# Reading a nanobody interface with a YraN family protein

The starting design is a nanobody that sits against a helix and a neighbouring strand of its target, a YraN family protein.

Target sequence: MQRTSHLASRSERGRIAWQSGVNAESVAEQALLSHGWTILLRRARTPAGEIDLVALKDGRLSFIEVKKRQTHTLAVQSISERQRIRIMNGAELLLASHPQWDYDSVAFDVIVVDASNTARRIRDVFWQS

Starting nanobody: QVQLQESGGGLVQAGGSLRLSCAASGRTFTIMVTGWFRKAPGKEREFVAAIRKKGGSTYYADSVKGRFAFSRDNAKNTVYLQMNSLKPEDTAVYYCVASIFSSIPVEDEEIYKYWGQGTQVTVSS

Predicted structure:
Amino acid sequence: MQRTSHLASRSERGRIAWQSGVNAESVAEQALLSHGWTILLRRARTPAGEIDLVALKDGRLSFIEVKKRQTHTLAVQSISERQRIRIMNGAELLLASHPQWDYDSVAFDVIVVDASNTARRIRDVFWQS
Amino acid sequence: QVQLQESGGGLVQAGGSLRLSCAASGRTFTIMVTGWFRKAPGKEREFVAAIRKKGGSTYYADSVKGRFAFSRDNAKNTVYLQMNSLKPEDTAVYYCVASIFSSIPVEDEEIYKYWGQGTQVTVSS
């Protein structure tokens, strides 16, 4: 996985990193694309909630939550039980409504985007809590 | 959604055998892991065995390894747990479970969204 300004305080460090036109989901998507993933859905709405990205590579279907953090140095973090339930239910609904998707494994991953807009994928997040 | 129905439980003498069945219906194509948990009176629910859809890898709790064998019949959307050399401590309600996620520590009951009603296994001395 390996990616300009609003106004006013052009050099304000924290705000520059989060300027309009660049957001964590876009960075995560570009990182996935650059590593050979196909993006199946973006901001997928379900009755159980919204899933940030659904992507496929080499038969691995991944439901992806994008998180923005100051750095990547955090230990792998668990997701909350509430968020886990939302993602499980949303994934089930999306799988059921897309029987044509060609996959042989299903995962939940987190992509962390730091203040420098560098993305890192944390695999298999459910079981690390 | 997915529904799981267990069968094959019953009463057996120690040293005997039983075969549990779990038939899946509904959107079974979403199932990536099928497994078994059991609940004995006065004990917490515990992992027994699991089988992954991809590759067919099987996993067993240490207490049953070598005595229980998991298999599946994809044409019938059914998995089987062959339980041999049964002991009184194997007495429990056995639950079939399923998950849509593939790369998981199969021992965690939290990852399984689908649960059967349970089938009683009683092993007498």

Every structure here, and every gain, loss or tie in binding, is computed rather than measured. Residues are numbered sequentially along each chain, not by an antibody scheme.

The nanobody's CDR1 loop lies over target Leu95, Ala96 and the stretch that follows, while CDR2 reaches target Asp104. CDR3 spans the target helix around Met88 and Glu92, the strand around Val106, and the aromatic pair Phe126 and Trp127. Each candidate is made from the best design so far, the incumbent, and compared with it.

## The target loop from Pro99 to Asp104

Binder Lys54 forms a salt bridge with target Asp104, and binder Pro105 rests on target Trp127. Does K54R/P105A make the nanobody stick better?

Prediction: No, binding stays roughly where it was, and the incumbent stands. Arg54 keeps the bridge and adds a hydrogen bond to the backbone of target Tyr103. Ala105 and binder Ile104 both lose touch with Trp127. A gain may offset a loss, or neither may matter much.

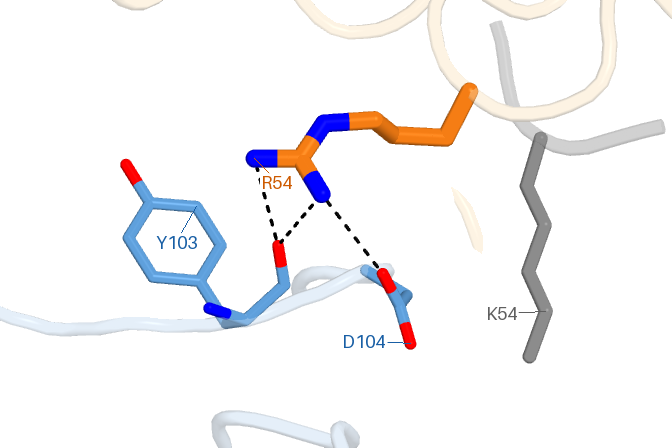
K54R beside target Tyr103 and Asp104, with the old side chain gray, the new one orange and target residues blue. Only one of the repeated predictions is pictured each time, with dashes for its possible hydrogen bonds; the text follows the consensus of the predictions, so the two can differ.

Binder Phe29 leans on target Pro99, while binder Ser99 has no steady contact. Would binding be better or worse after F29K/S99G?

Prediction: Far better, and this candidate becomes the incumbent. Lys29 hydrogen-bonds to the target backbone at Pro99 and Trp101 and lies against Tyr103. Binder Arg27 gains a bond to the backbone of target Ala96. Lysine's amine plausibly suits the loop's exposed carbonyls, although Gly99, still without a partner, could help by reshaping CDR3.

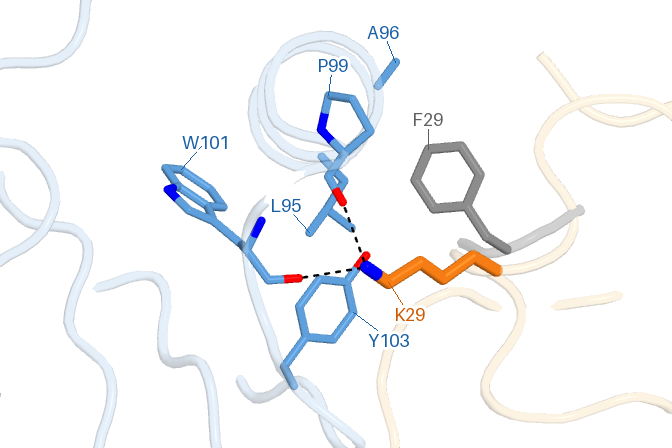
F29K with target Leu95, Ala96, Pro99, Trp101 and Tyr103.

## The target helix and the pocket beside it

Binder Phe101 sits among target Met88, Val106, Ala107, Phe108 and Phe126, and binder Ser103 touches target Asp124. What does F101M/S103E mean for binding?

Prediction: Reduced binding. Met101 keeps Met88, Val106 and Ala107 but loses both aromatic partners. Glu103 bridges to target Arg60, yet brings its negative charge close to Asp124. Poorer packing, repulsion or both could be responsible.

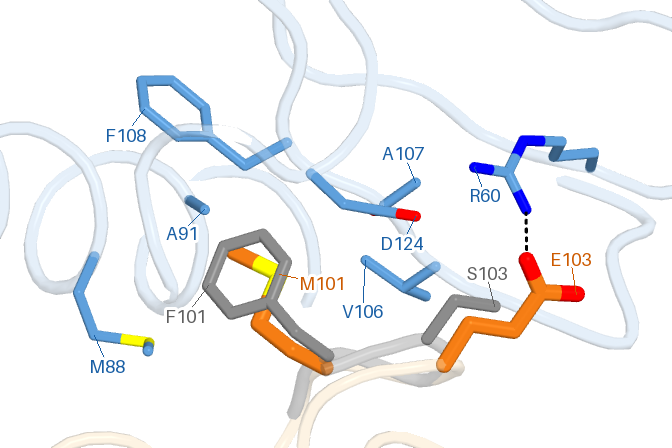
F101M/S103E with target residues including Arg60, Met88, Phe108 and Asp124.

Binder Lys29 holds the target loop's backbone, while binder Lys113 hydrogen-bonds to target Asn89 and pairs with Glu92. Is K29W/K113S likely to hurt the interaction?

Prediction: Yes, badly. Trp29 settles against target Ala96 and Pro99 and bonds to the Leu95 backbone instead. Ser113 only grazes target Met88 and Glu92. Giving up the polar contacts of both lysines probably costs more than the new ring returns.

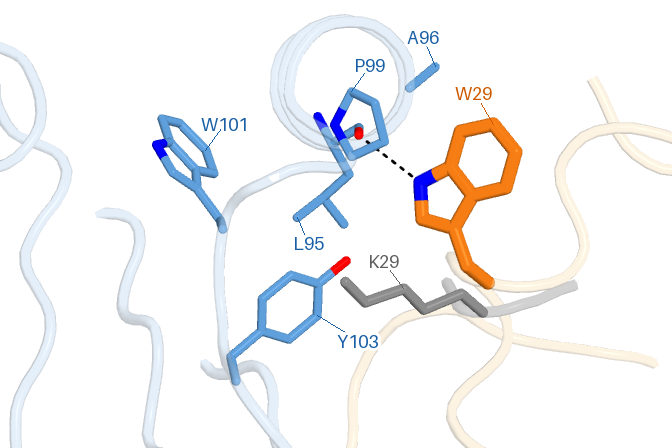
K29W with target Leu95, Ala96, Pro99, Trp101 and Tyr103.

Binder Phe101 occupies the hydrophobic pocket, and binder Lys113 engages target Asn89 and Glu92. F101L/K113G: keep or toss?

Prediction: Toss, since binding is much worse. No reliable pose emerges, so there are no new contacts to read. A smaller pocket residue and a missing salt bridge may loosen two anchors together.

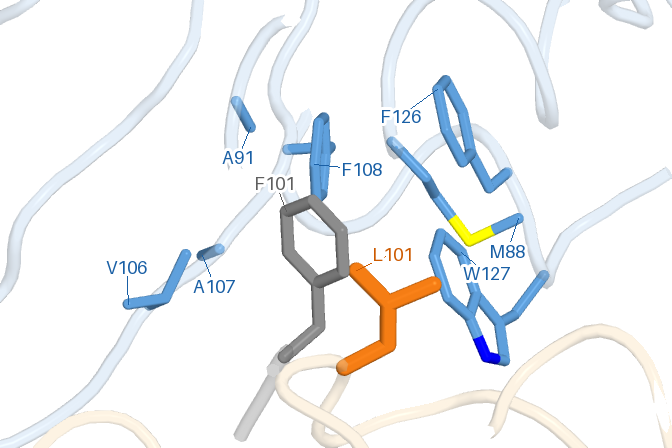
F101L with target residues including Met88, Val106, Phe108 and Phe126.

Binder Glu110 bridges to target Arg84 but also lies near target Glu81, and binder Ile111 brushes target Met88. Does E110S/I111M improve the grip?

Prediction: Yes, binding improves, and both changes pass into the incumbent. Ser110 only skims Arg84 and Met88, while Met111 packs against target Arg84 and Phe126. Relief from repulsion by Glu81, methionine's longer reach, or both may outweigh the lost bridge.

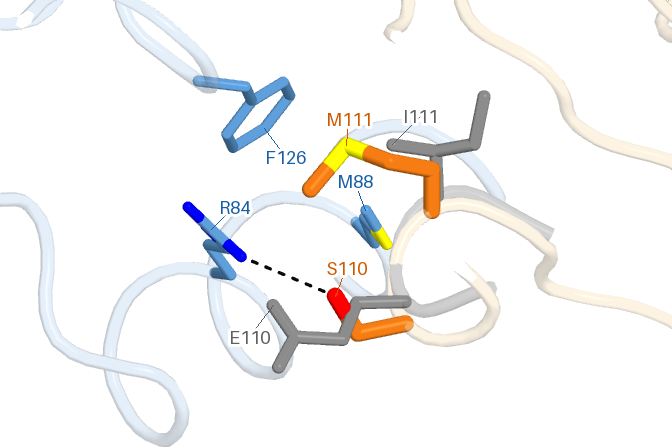
E110S/I111M with target Arg84, Met88 and Phe126.

## The target strand and its surroundings

Binder Thr30 touches target Leu95. Binder Ser102 lies against target Ser105 and hydrogen-bonds to the backbone of target Val106 through both its backbone and its side chain. Would T30D/S102N bind better or worse?

Prediction: Worse. Asn102 preserves those contacts, and Asp30 even adds a bond to target Tyr103, so the local contacts do not explain the drop. The cost may lie elsewhere: binder Arg27 loses its bond to target Ala96, and binder Ile100 leaves Leu95.

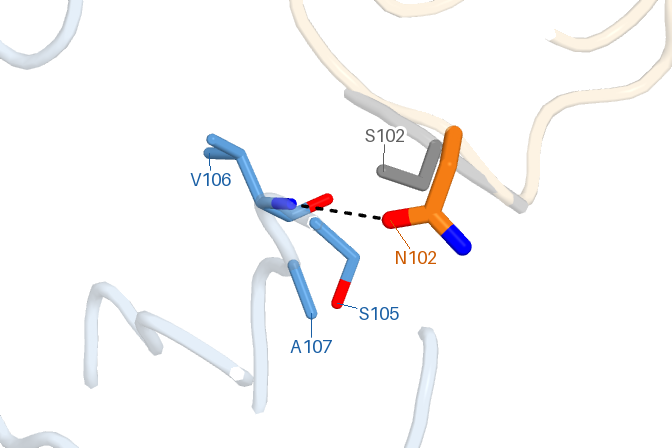
S102N with target Ser105, Val106 and Ala107.

In this incumbent, binder Phe101 also reaches target Ala91 in the pocket, while binder Asp108 hardly meets target Arg84. What is the consequence of F101Y/D108E?

Prediction: Greatly reduced binding. Tyr101 touches target Met88, Phe108 and Trp127 but loses the rest of the pocket, and Glu108 finds no steady partner. CDR1 and CDR2 shed some packing too. The pocket may accommodate tyrosine's hydroxyl poorly, shifting the whole nanobody.

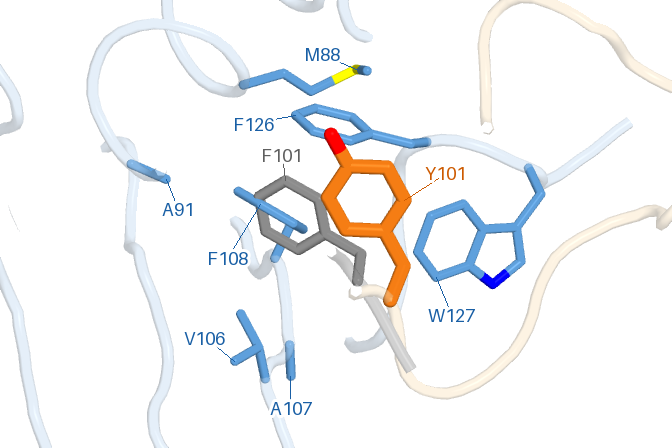
F101Y with target residues including Met88, Ala91, Phe108 and Trp127.

Binder Phe101 and Ser102 hold the pocket and the strand side by side. Is swapping them, F101S/S102F, likely to hurt?

Prediction: Yes, severely. The nanobody cannot be placed with confidence. Neighbouring side chains in an extended segment point in different directions, so the relocated ring probably cannot refill the pocket.

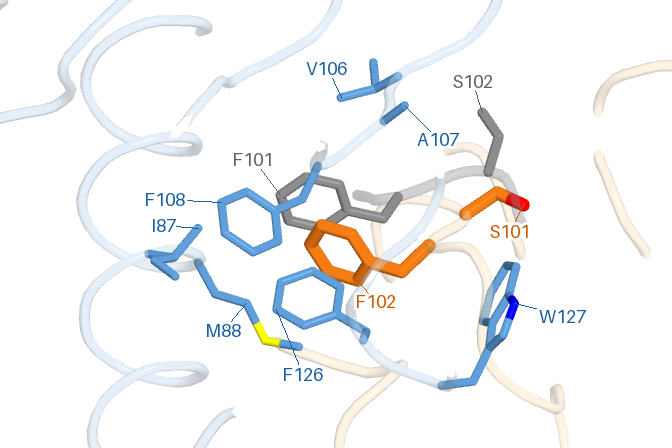
F101S/S102F laid onto the incumbent's pose, with target residues including Met88, Val106, Phe108 and Trp127.

Binder Ile100 lies on target Ala91, Glu92 and Leu95, and binder Ser103 now touches target Trp127. I100V/S103L: keep or toss?

Prediction: Either, as binding is about the same, so the incumbent stays. The shorter Val100 retains only Leu95, while Leu103 covers target Asp124 as well as Trp127. Packing lost in one place may be recovered in the other.

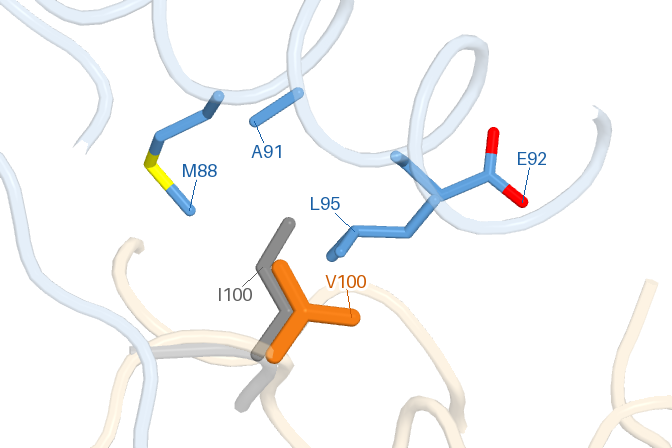
I100V with target Met88, Ala91, Glu92 and Leu95.

Binder Phe101 spans the pocket from target Met88 to Phe126, and binder Pro105 meets target Trp127. Does F101I/P105V make binding tighter?

Prediction: No, it weakens binding. Val105 still meets Trp127, though binder Ser103 no longer does, and Ile101 merely grazes target Val106, Ala107 and Phe108. Hydrophobicity alone seems insufficient, since a short, branched side chain lacks the reach of a flat ring.

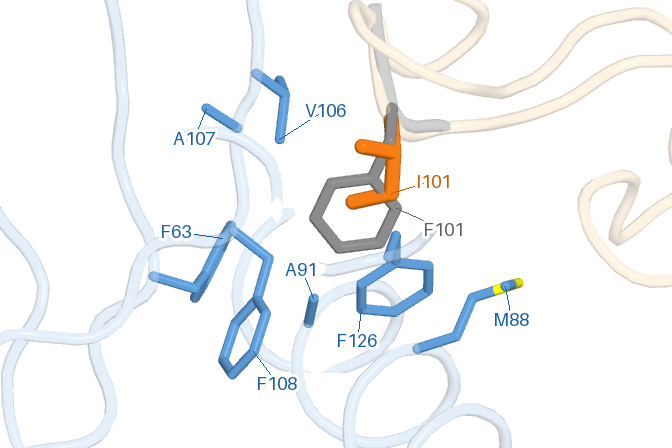
F101I with target residues including Phe63, Val106, Ala107 and Phe108.

Binder Met32 stretches across target Tyr103, Ser105 and Val106, and binder Lys54 pairs with target Asp104. Would the nanobody do better or worse with M32S/K54R?

Prediction: Worse. Arg54 keeps the salt bridge, but Ser32 makes no lasting contact. Binder Lys29 also loses its bond to target Pro99, and binder Ile100 slips off target Ala91 and Leu95. Because K54R appears in an earlier neutral candidate, losing methionine is the likelier cause.

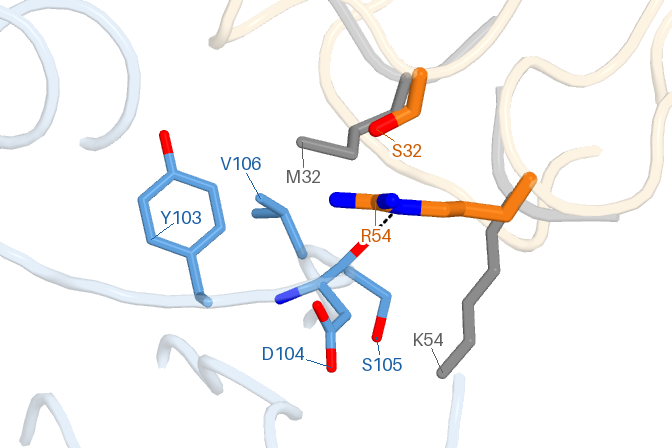
M32S/K54R with target Tyr103, Asp104, Ser105 and Val106.

Return to binder Phe101 in the pocket and binder Pro105 on target Trp127. How does F101H/P105V affect binding?

Prediction: Binding falls sharply, with no trustworthy pose. F101I/P105V differs only at position 101 and suffers less, which points to histidine for the extra loss. Its smaller, polar ring presumably suits these nonpolar surroundings poorly.

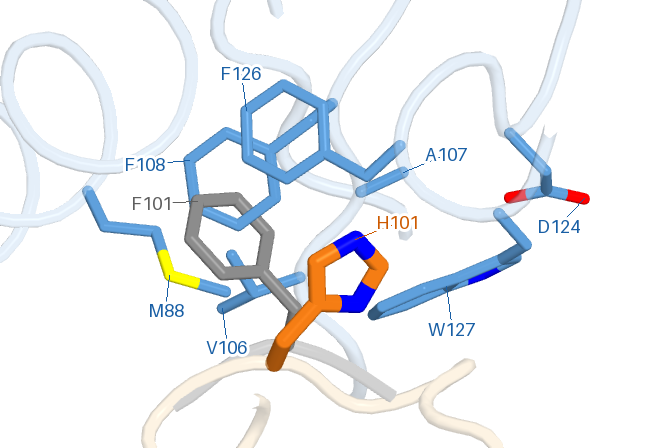
F101H with target residues including Met88, Val106, Phe108 and Phe126.

## CDR3 between target Arg84, Trp127 and the strand

Binder Ile104 rests on target Trp127, while binder Ser110 lightly touches target Arg84 and Met88. Is I104R/S110G likely to harm the interaction?

Prediction: Yes, considerably. Arg104 lies against target Phe126 instead, and the Gly110 backbone bonds to Arg84. Binder Ser103 loses Trp127, and binder Lys29 loses target Tyr103. A charge replacing hydrophobic cover, or a loop loosened by glycine, could explain this.

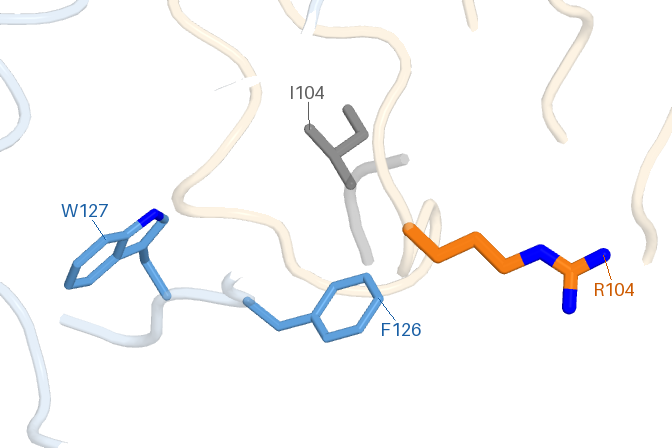
I104R with target Phe126 and Trp127.

Binder Ser103 touches target Trp127, and the binder's own Val106 has no steady target contact. S103R/V106T: keep or toss?

Prediction: Keep, because binding improves, making this the incumbent. Arg103 packs against target Asp124 and Trp127 and forms a salt bridge with the aspartate, while binder Met32 gains target Asp104. Thr106 has no steady partner either, so the new charge pair is the likelier contributor, though it is not tested alone.

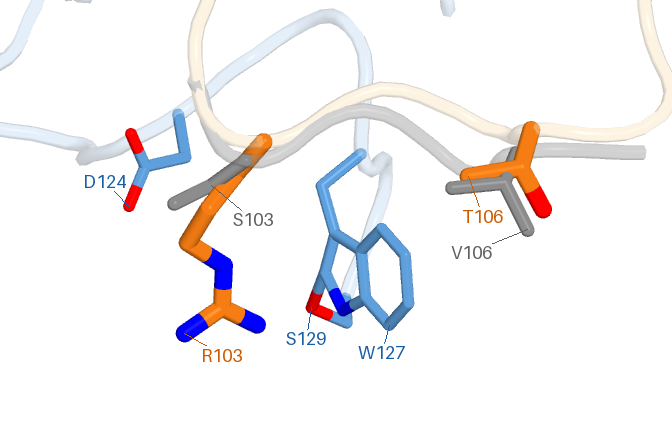
S103R/V106T with target Asp124, Trp127 and Ser129.

Binder Phe101 now counts target Phe63 among its pocket neighbours, and binder Met111 lies on target Arg84 and Phe126. What does F101Y/M111E do to binding?

Prediction: It weakens it greatly, and no dependable pose is found. Glutamate might seem a natural partner for Arg84, but both changes add polarity where the incumbent probably relies on nonpolar packing.

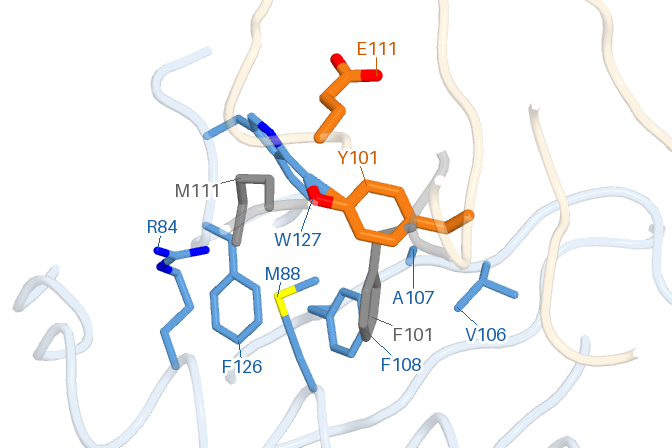
F101Y/M111E with target residues including Arg84, Met88, Phe108 and Phe126.

Binder Ser102 bonds to the backbone of target Val106, and binder Asp108 now bridges to target Arg84. Would S102G/D108G leave binding better or worse?

Prediction: Much worse. Gly102 loses the strand hydrogen bonds, Gly108 loses the bridge, and nearby packing rearranges. Glycine can form backbone bonds in principle, so their disappearance suggests that CDR3 has become too flexible to hold its position.

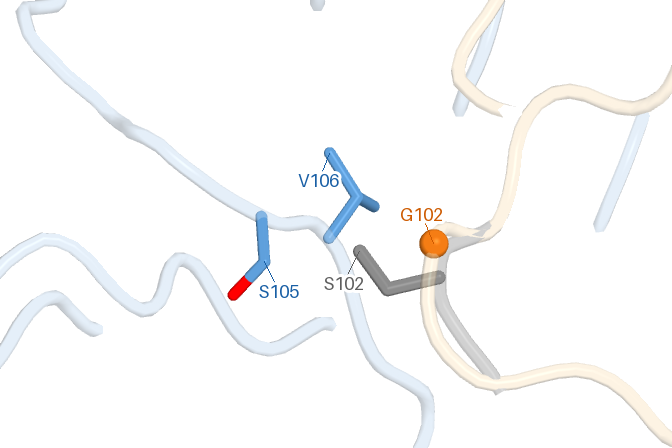
S102G with target Ser105 and Val106.

Binder Arg52 just reaches target Trp127, while binder Ser102 pairs with target Val106. What follows for binding from R52K/S102P?

Prediction: A large reduction, with the pose left uncertain. Proline has neither a backbone NH nor a hydroxyl and restricts the chain's shape. It is a likelier cause than the conservative change at a marginal contact.

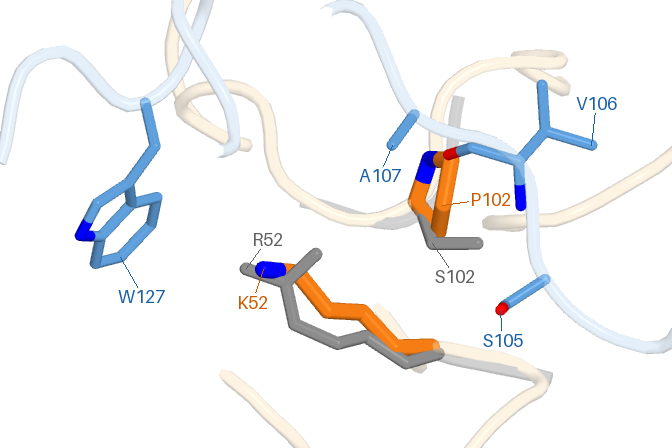
R52K/S102P laid onto the incumbent's pose, with target Ser105, Val106, Ala107 and Trp127.

## The whole interface

The best design overall carries F29K/S99G/S103R/V106T/E110S/I111M. It is predicted to bind far better than the starting nanobody, with a confidently modelled interface.

Final nanobody: QVQLQESGGGLVQAGGSLRLSCAASGRTKTIMVTGWFRKAPGKEREFVAAIRKKGGSTYYADSVKGRFAFSRDNAKNTVYLQMNSLKPEDTAVYYCVAGIFSRIPTEDESMYKYWGQGTQVTVSS

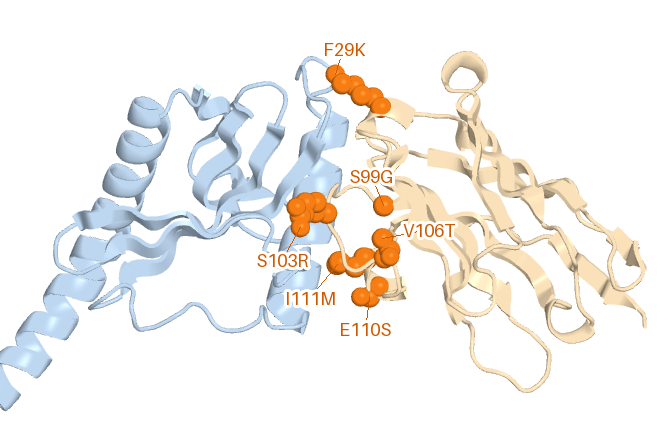
The final complex, with the target pale blue, the binder pale orange and side chains that differ from the start as orange spheres.

So what does this target want? Because the changes come in pairs, preferences at single positions remain inferences. At the centre, the predictions favor phenylalanine at binder position 101, filling the hydrophobic pocket, and serine at 102, bonding to the strand at target Val106. Every candidate that replaces either is predicted to bind less well.

Around that centre, they favor well-placed positive charges on the binder: Lys29 for the target loop's backbone, Arg103 for target Asp124, Lys113 for target Glu92, and lysine or arginine at 54 for target Asp104. They also favor long nonpolar side chains at binder positions 32 and 111, both methionine here, and neutral serine at 110, with binder Asp108 serving target Arg84.

The predictions argue against smaller or more polar residues in the pocket, and against glycine, proline or added bulk at the strand contact. They also caution against acidic side chains near target Glu81 or Asp124, arginine at binder position 104, and glycine in place of CDR3 residues that touch the target.